Biochemist: How does a binder grip a surface that mixes acidic side chains with exposed aromatic and aliphatic ones? That is the problem posed by this DUF2750 domain-containing protein from Ferrimonas, and we start from an 83-residue minibinder.

Target: MINMNTVSDTVKRFVDATFEGRGFWGLTKGDEWVICDSAQFENADVLPLWSSESAAREHCVEEWEEYEVAMIPLEDFFEIWLNELNQDGVLIGCDWQLSLDGEEIDAMELAKLYQA

Starting binder: QRRRRRARRARERRRIRSVLRFPKRDYSIPLPITRDELRIYIDYIYYKFFGSEGEDDEYEREFERLLRERRRRRRELQARLQQ

Computed backbone of the complex, before any changes:
Amino acid sequence: MINMNTVSDTVKRFVDATFEGRGFWGLTKGDEWVICDSAQFENADVLPLWSSESAAREHCVEEWEEYEVAMIPLEDFFEIWLNELNQDGVLIGCDWQLSLDGEEIDAMELAKLYQA
Amino acid sequence: QRRRRRARRARERRRIRSVLRFPKRDYSIPLPITRDELRIYIDYIYYKFFGSEGEDDEYEREFERLLRERRRRRRELQARLQQ
């Protein structure tokens, strides 16, 4: 059981918004999705995702200008992505602002928040 | 100076160092998923990575049953949309 008292309000809102919206929005070119280095853990990757298309599109600037915004349906995340993300230790960035200073959470820890 | 440091950090994080490969599903038909169904996926993945070997295979059976059911429902939805 996850202790909800240790999860930030930003992550909780991200979970609620992505459940209501039935998915996540990320940046892609073909089948390649943007990832960043973790700010918290050496040698860890973060997959930044947004809870709305418009929030993600704000990030298609500078080095990411040529990327497209694409949706990861909620069922695909759980059925396909989660296994690979967890195996590779890829963290999830949750609704980052343009500063890219935001919450990073373990993929399985994020996933368990959807059970509530 | 603060603004310049913030802009520099963001620019550094946007530098392309690696990418994650997952194919986009061009033909995936959305099929809403309930919290109970999500629980089944989550429980299976959790026990796959953190469960001990002698632990109950029930999680895998439930997961496989849900996958088959949802595949069937997707095929039915696809067939209806093509009529």
């Amino acid at each position: 059981m996850i202790n909800m008292n240790t999860v930030s309000d930003t992550v909780k809102r991200f979970v609620d918004a992505t459940f209501e919206g039935r998915g996540f929005w990320g940046l892609t070119k073909g089948d390649e999705w943007v990832i960043c280095d973790s700010a918290q853990f050496e040698n860890a990757d973060v997959l930044p995702l947004w809870s709305s298309e418009s929030a993600a599109r704000e990030h298609c600037v500078e080095e990411w200008e040529e990327y497209e915004v694409a949706m990861i349906p909620l069922e695909d995340f759980f059925e396909i992505w989660l296994n690979e993300l967890n195996q590779d230790g890829v963290l999830i960035g949750c609704d980052w602002q343009l500063s890219l200073d935001g919450e990073e959470i373990d993929a399985m820890e994020l996933a368990k928040l959807y059970q509530a | 100076q603060r603004r310049r440091r913030r802009a520099r950090r963001a620019r550094e994080r946007r530098r392309i160092r690696s990418v994650l490969r997952f194919p986009k599903r061009d033909y995936s038909i959305p099929l809403p998923i309930t919290r109970d169904e999500l629980r089944i996926y989550i429980d299976y993945i959790y026990y796959k990575f953190f469960g001990s070997e002698g632990e109950d295979d029930e999680y895998e059976r439930e997961f496989e049953r849900l996958l088959r059911e949802r595949r069937r429902r997707r095929r039915e939805l696809q067939a209806r949309l093509q009529q």

Structural biologist: Charges need partners, and greasy patches need covering. The binder's first helix and the long loop after it run along target loops and strands, while its second helix lies against target helices around F78 and M108. Nothing here is measured: the structures and all effects on binding are a model's predictions.

Biochemist: Round one makes L31→M in the binder's loop and R70→I in its third helix. L31's backbone hydrogen-bonds to target E75, which R70 only grazes.

Structural biologist: The pair is expected to reduce affinity, so the start remains the running best. The variant cannot be placed reliably, which leaves no contacts to interpret and neither substitution singled out.

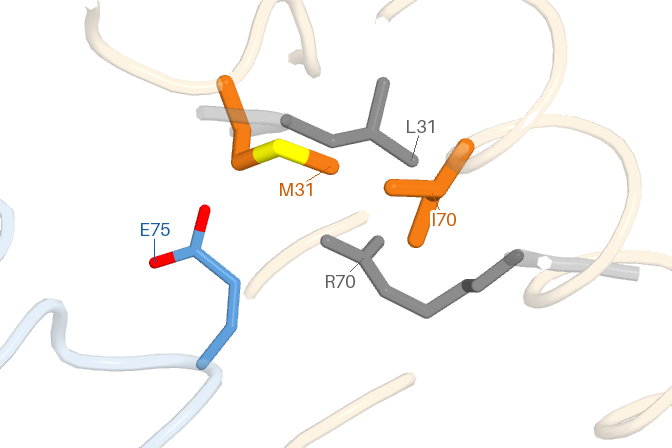
L31→M and R70→I beside target E75, with old side chains gray, new ones orange and target residues blue. Here and below, any dashes link polar atoms that lie close in one sampled model; some don't hold up in repeat predictions, and the text doesn't count them.

Biochemist: What about R70→G with R74→K? In that same helix, R74 forms a salt bridge with target E79.

Structural biologist: This too is expected to reduce affinity, and it is dropped. The pose is again uncertain. Lysine keeps the charge with a shorter reach, and glycine can loosen a helix, so either might be responsible.

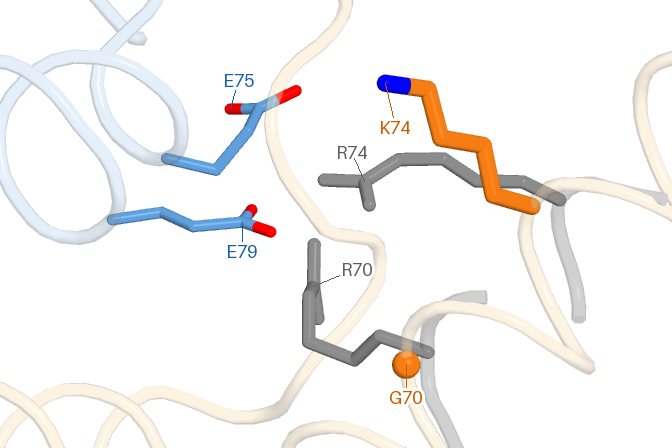
R74→K and R70→G near target E75 and E79, with the variant laid onto the earlier pose.

Biochemist: Round three is E12→R, in the first helix, where the glutamate has no lasting target contact.

Structural biologist: Predicted affinity holds level, and the running best stays. R12 meets target A39, W96 and L100 and pairs with E104, but binder R13 gives up its own contacts with W96 and E104. One arginine seems simply to take over from its neighbour.

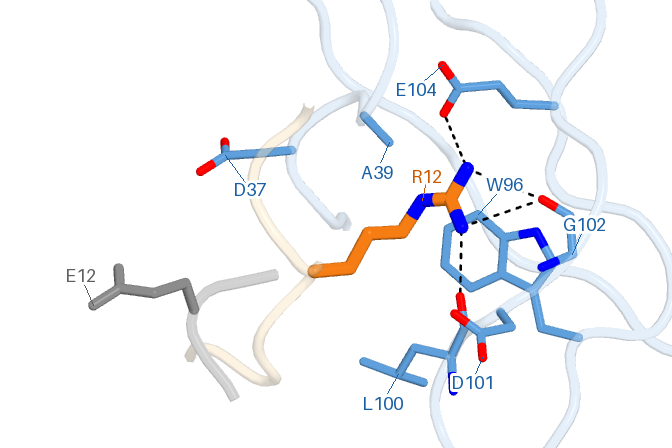
E12→R near target A39, W96, L100 and E104, with the old binder laid onto the new pose.

Biochemist: And K24→Q, at a loop lysine that forms a salt bridge with target E68?

Structural biologist: It is expected to leave affinity about the same and is not kept. Glutamine only brushes target G30. The bridge apparently adds little, as is common for ion pairs exposed to water.

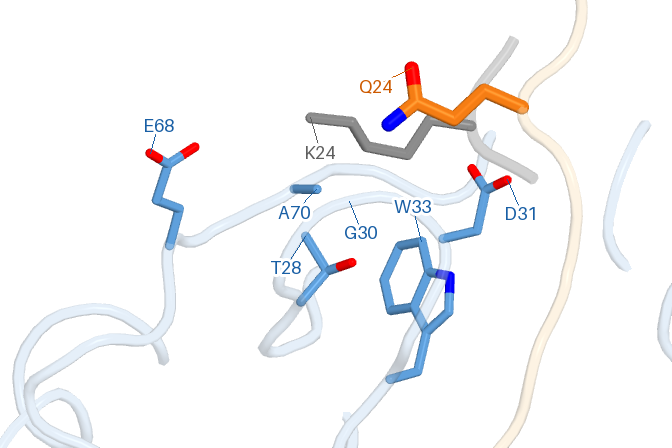
K24→Q with target G30 and E68 among the surrounding residues.

Biochemist: Round five combines R14→G and F22→M. R14, in the first helix, pairs with target E62 and contacts W64 and L98. Loop residue F22 rests against target I80, W81 and E84, with backbone hydrogen bonds to D31 and W33.

Structural biologist: No real change in affinity is expected, and neither is adopted. G14 hardly reaches W64, while M22 still covers W81 and E84. Both could be tolerated, or a gain could be masking a loss.

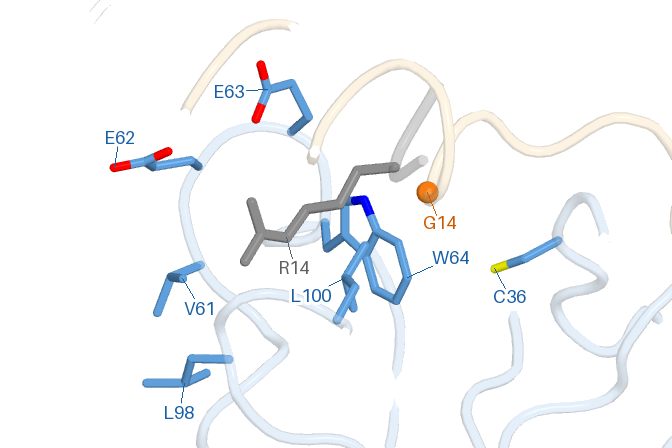
R14→G near target E62, W64 and L98.

Biochemist: Next come I42→Q and I45→T in the second helix. I42 sits against target F78, A111, K112 and Q115, and I45 against L82, N83 and M108.

Structural biologist: Together they are expected to reduce affinity, so both isoleucines stay. No dependable pose emerges. Polar groups are costly to bury without partners, a plausible problem on this largely hydrophobic patch.

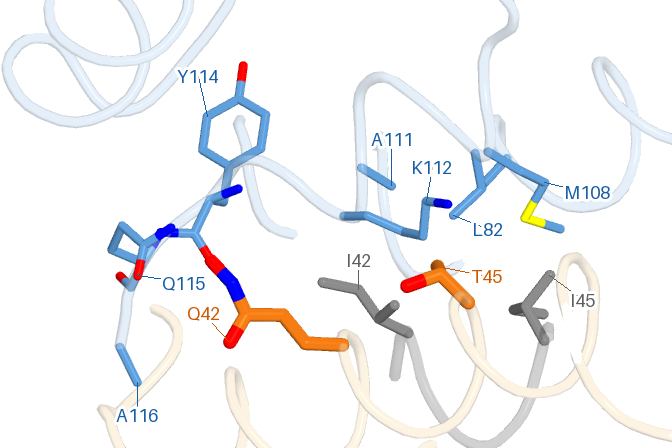
I42→Q and I45→T facing target L82, M108, A111, K112 and Q115.

Biochemist: Round seven pairs R35→L with R70→Q. R35, early in the second helix, lies on target F19 and hydrogen-bonds to the backbone of Y114. R70 still only skims target E75.

Structural biologist: These are expected to reduce affinity and are set aside. The binder shifts: L35 meets target F19 and R22 without the Y114 bond, Q70 finds no stable partner, and binder I33 leaves target L74 and E75. Every pair that replaces R70 has fared worse, hinting that it matters, though it never changes alone.

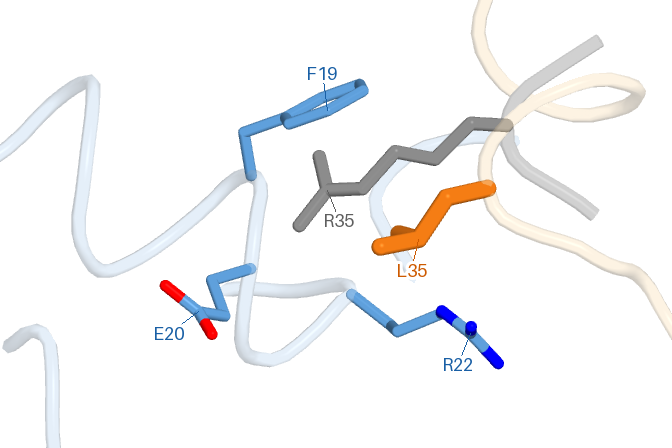
R35→L near target F19, E20 and R22, with the old binder laid onto the new pose.

Biochemist: What does L67→V do? That third-helix leucine leans on target E79.

Structural biologist: It is expected to enhance affinity, and it becomes the running best. Valine keeps the E79 contact and binder F63 joins it, although binder R74 loses its salt bridge there. Perhaps the smaller side chain lets its neighbours settle closer.

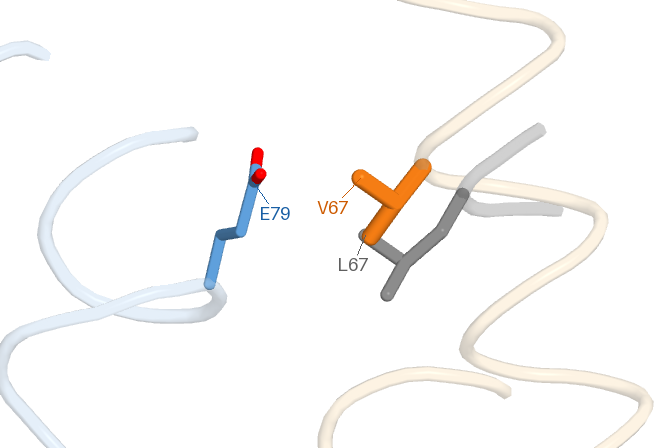
L67→V beside target E79.

Biochemist: Round nine tries S18→G, at a loop serine in faint contact with target I35.

Structural biologist: Affinity is expected to stay much as it is, so serine remains. Glycine forms a backbone-to-backbone hydrogen bond with I35, but its added flexibility may offset that gain.

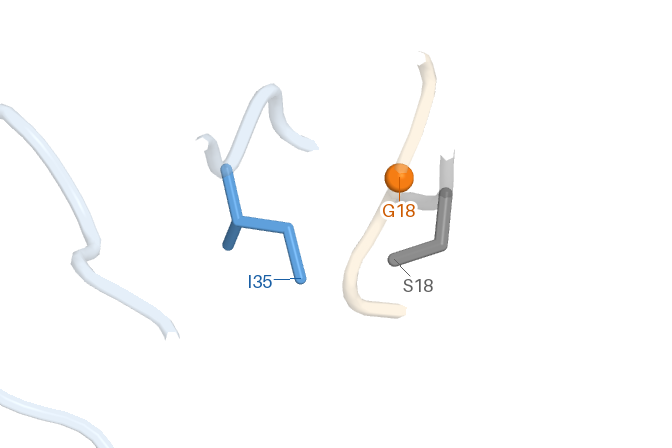
S18→G beside target I35.

Biochemist: Then R9→Q in the first helix, with L31→K in the loop? In the running best, R9 only grazes target D101, and L31 target E75.

Structural biologist: The prediction is reduced affinity, and both are discarded. Neither new residue holds a contact. The pose moves, and binder R13 loses target W96 and its backbone bonds to D37 and L100, though it gains a salt bridge with D37. These peripheral positions may influence how the binder seats.

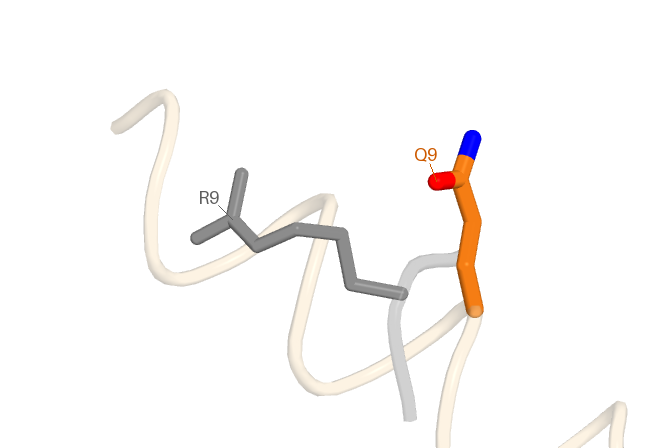
R9→Q with the old binder laid onto the new pose and no target residue close enough to draw.

Biochemist: Round eleven is Y41→W, in the second helix. The tyrosine lies against target F78 and E79 and hydrogen-bonds to E79.

Structural biologist: Tryptophan is expected to reduce affinity sharply, so it goes no further. It touches the same residues without the hydrogen bond, and binder K48 loses its bond to target N83. The larger ring may fit poorly, but the contacts don't fully explain so big a drop.

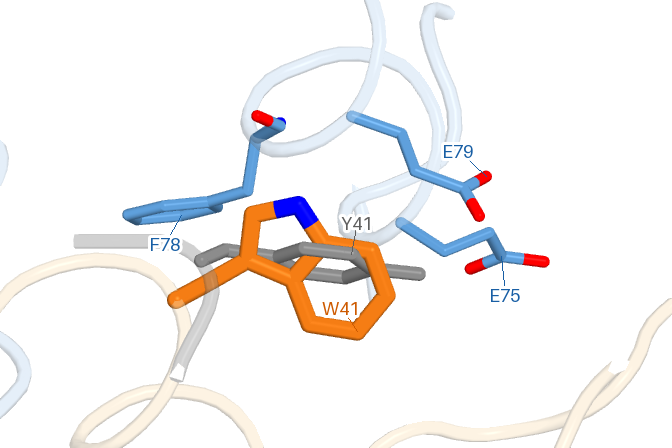
Y41→W near target E75, F78 and E79.

Biochemist: How about R35→F with Y46→L, in the same helix? R35 contacts target F19 and Y114, and Y46 covers target M108 and K112.

Structural biologist: The expected affinity is essentially unchanged, and the running best stands. In a shifted pose, F35 meets target F19, E20 and R22, while L46 moves to F78, A111 and Q115. Binder R39 takes over the Y114 backbone bond, which may compensate for losing R35.

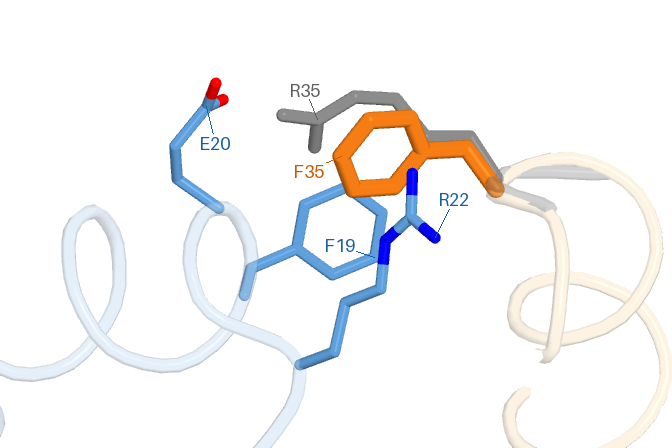
R35→F near target F19, E20 and R22, with the old binder laid onto the new pose.

Biochemist: Round thirteen makes L20→Y and R21→N in the loop. L20 nestles against target I35, L47 and W81, its backbone bonded to that of W33. R21 forms salt bridges with target D31 and E32.

Structural biologist: They are expected to make little difference to affinity and are not retained. The pose shifts. Y20 keeps W33 and I35 and hydrogen-bonds to target D88, while N21 scarcely reaches the acids. Binder R17 gains a salt bridge with target D45, so gains and losses may balance.

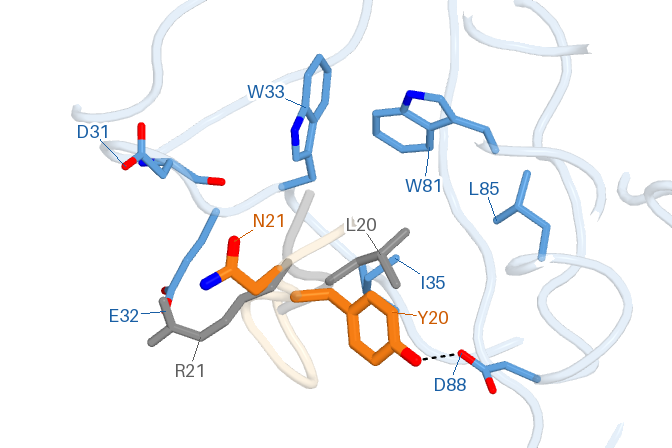
L20→Y and R21→N near target D31, E32, W33, I35 and D88.

Biochemist: And L38→I with Y41→I, in the second helix? L38 touches target F19 and F78, and Y41 has its F78 contact and E79 hydrogen bond.

Structural biologist: This pair is expected to enhance affinity and is carried forward as the running best. I38 contacts target F78 and Y114, I41 stays on F78 and E79, and binder R70 now reaches E79. The tyrosine's hydrogen bond is dispensable here, suggesting that tryptophan's problem is bulk, though neither isoleucine earns the credit alone.

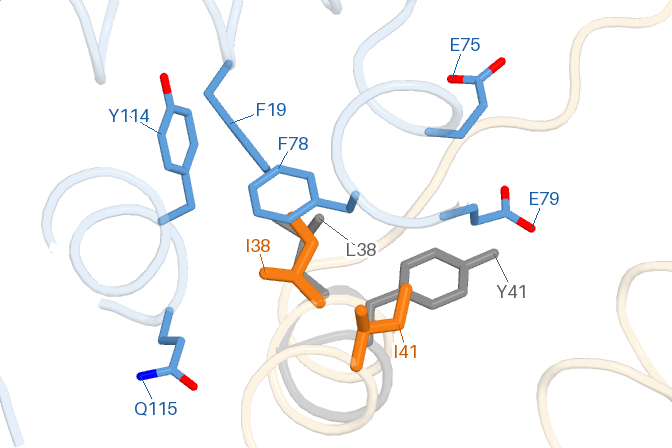
L38→I and Y41→I near target F19, F78, E79 and Y114.

Biochemist: Round fifteen brings V19→T and I33→T in the loop. V19 rests on target E32. I33 lies against target L74 and E75, with a backbone hydrogen bond to target R22.

Structural biologist: They are expected to reduce affinity greatly, and neither is kept. T19 merely brushes target W33, and T33 retains R22 and E75 but loses L74. Threonine keeps the branched shape, so the lost hydrophobic surface is a likely cause, at either position or both.

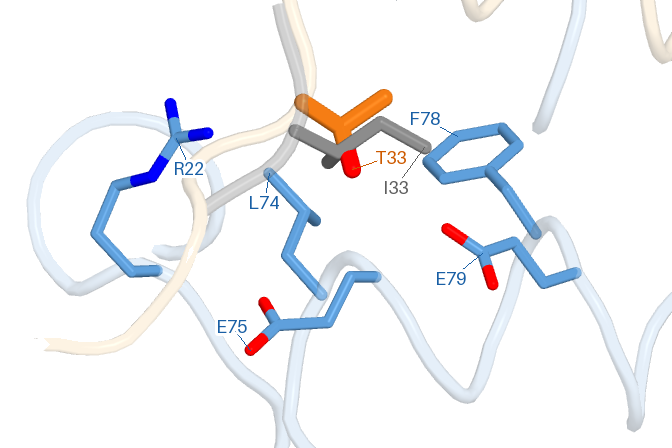
I33→T near target R22, L74 and E75.

Biochemist: What of R13→L with R35→W? R13, in the first helix, contacts target W96, pairs with E104 and bonds to the D37 and L100 backbones. R35 touches target F19 and A116 and bonds to Y114.

Structural biologist: A large reduction in affinity is expected, so both arginines stay. L13 has no persistent contact, while W35 lies against target F19, Y114 and Q115 without the hydrogen bond. Since an aromatic at 35 is tolerated in round twelve, I suspect the loss of R13, but the effects aren't separated.

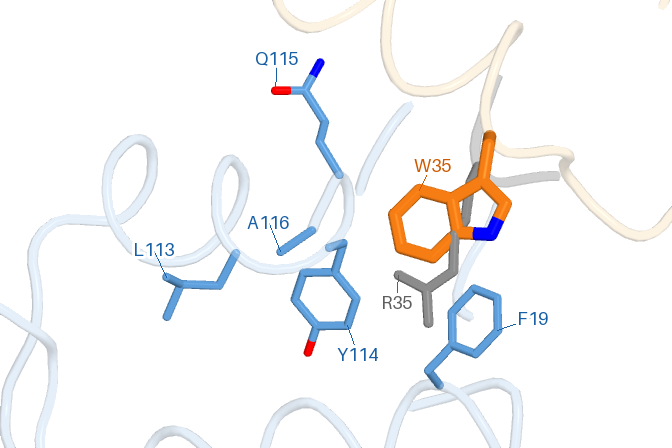
R35→W near target F19, Y114, Q115 and A116.

Biochemist: Round seventeen combines F22→M in the loop with I42→V in the second helix. F22 now touches target W81 and E84, and I42 target A111, K112 and Q115.

Structural biologist: The combination is expected to enhance affinity and becomes the running best. M22 adds target L85, V42 restores this position's contact with F78, and binder D43 hydrogen-bonds to Q115. A flexible methionine and a smaller hydrophobe may fit more snugly. F22→M gives no net gain alongside R14→G, so its own share is unclear.

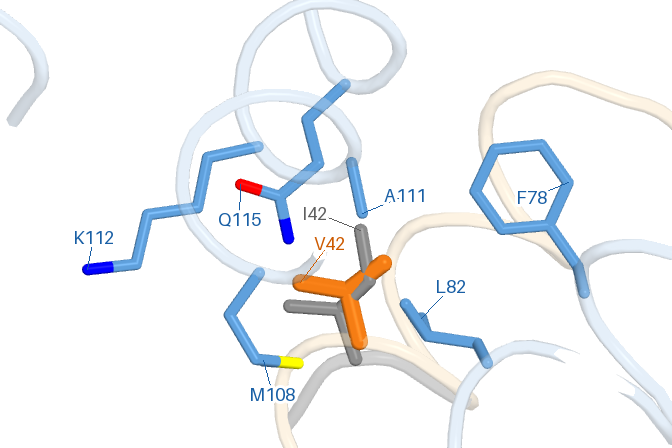
I42→V near target F78, A111, K112 and Q115.

Biochemist: Which design comes out best overall?

Structural biologist: That one, carrying F22→M, L38→I, Y41→I, I42→V and L67→V. Its interface is confidently modelled, and it is expected to have much higher affinity than the start.

Final binder: QRRRRRARRARERRRIRSVLRMPKRDYSIPLPITRDEIRIIVDYIYYKFFGSEGEDDEYEREFERLVRERRRRRRELQARLQQ

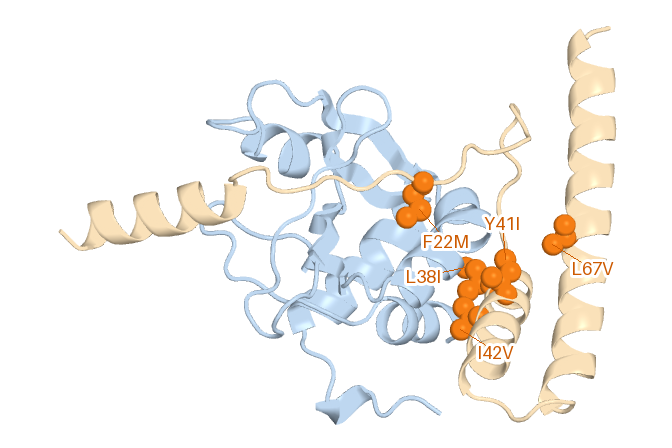
The final complex, with the target pale blue, the binder pale orange and side chains that differ from the start as orange spheres.

Biochemist: So what does this target want from a binder?

Structural biologist: The predictions favor compact, branched hydrophobes along the second helix: binder I38, I41 and V42 around target F78, and I45 against L82 and M108. In the loop they favor nonpolar side chains, with binder I33 on target L74, M22 on W81 and L85, and L20 on I35 and L47, its backbone bonded to W33. Valine suits binder position 67.

Around that core, they favor keeping binder R13 near target L100, R35 by F19 and Y114, and R70 and R74 facing E79, although the evidence comes from paired substitutions. An extra arginine at binder position 12 brings no predicted gain, and the K24 salt bridge appears dispensable. They disfavor tryptophan at 41 and polar replacements at 42 and 45 together, or at 19 and 33 together.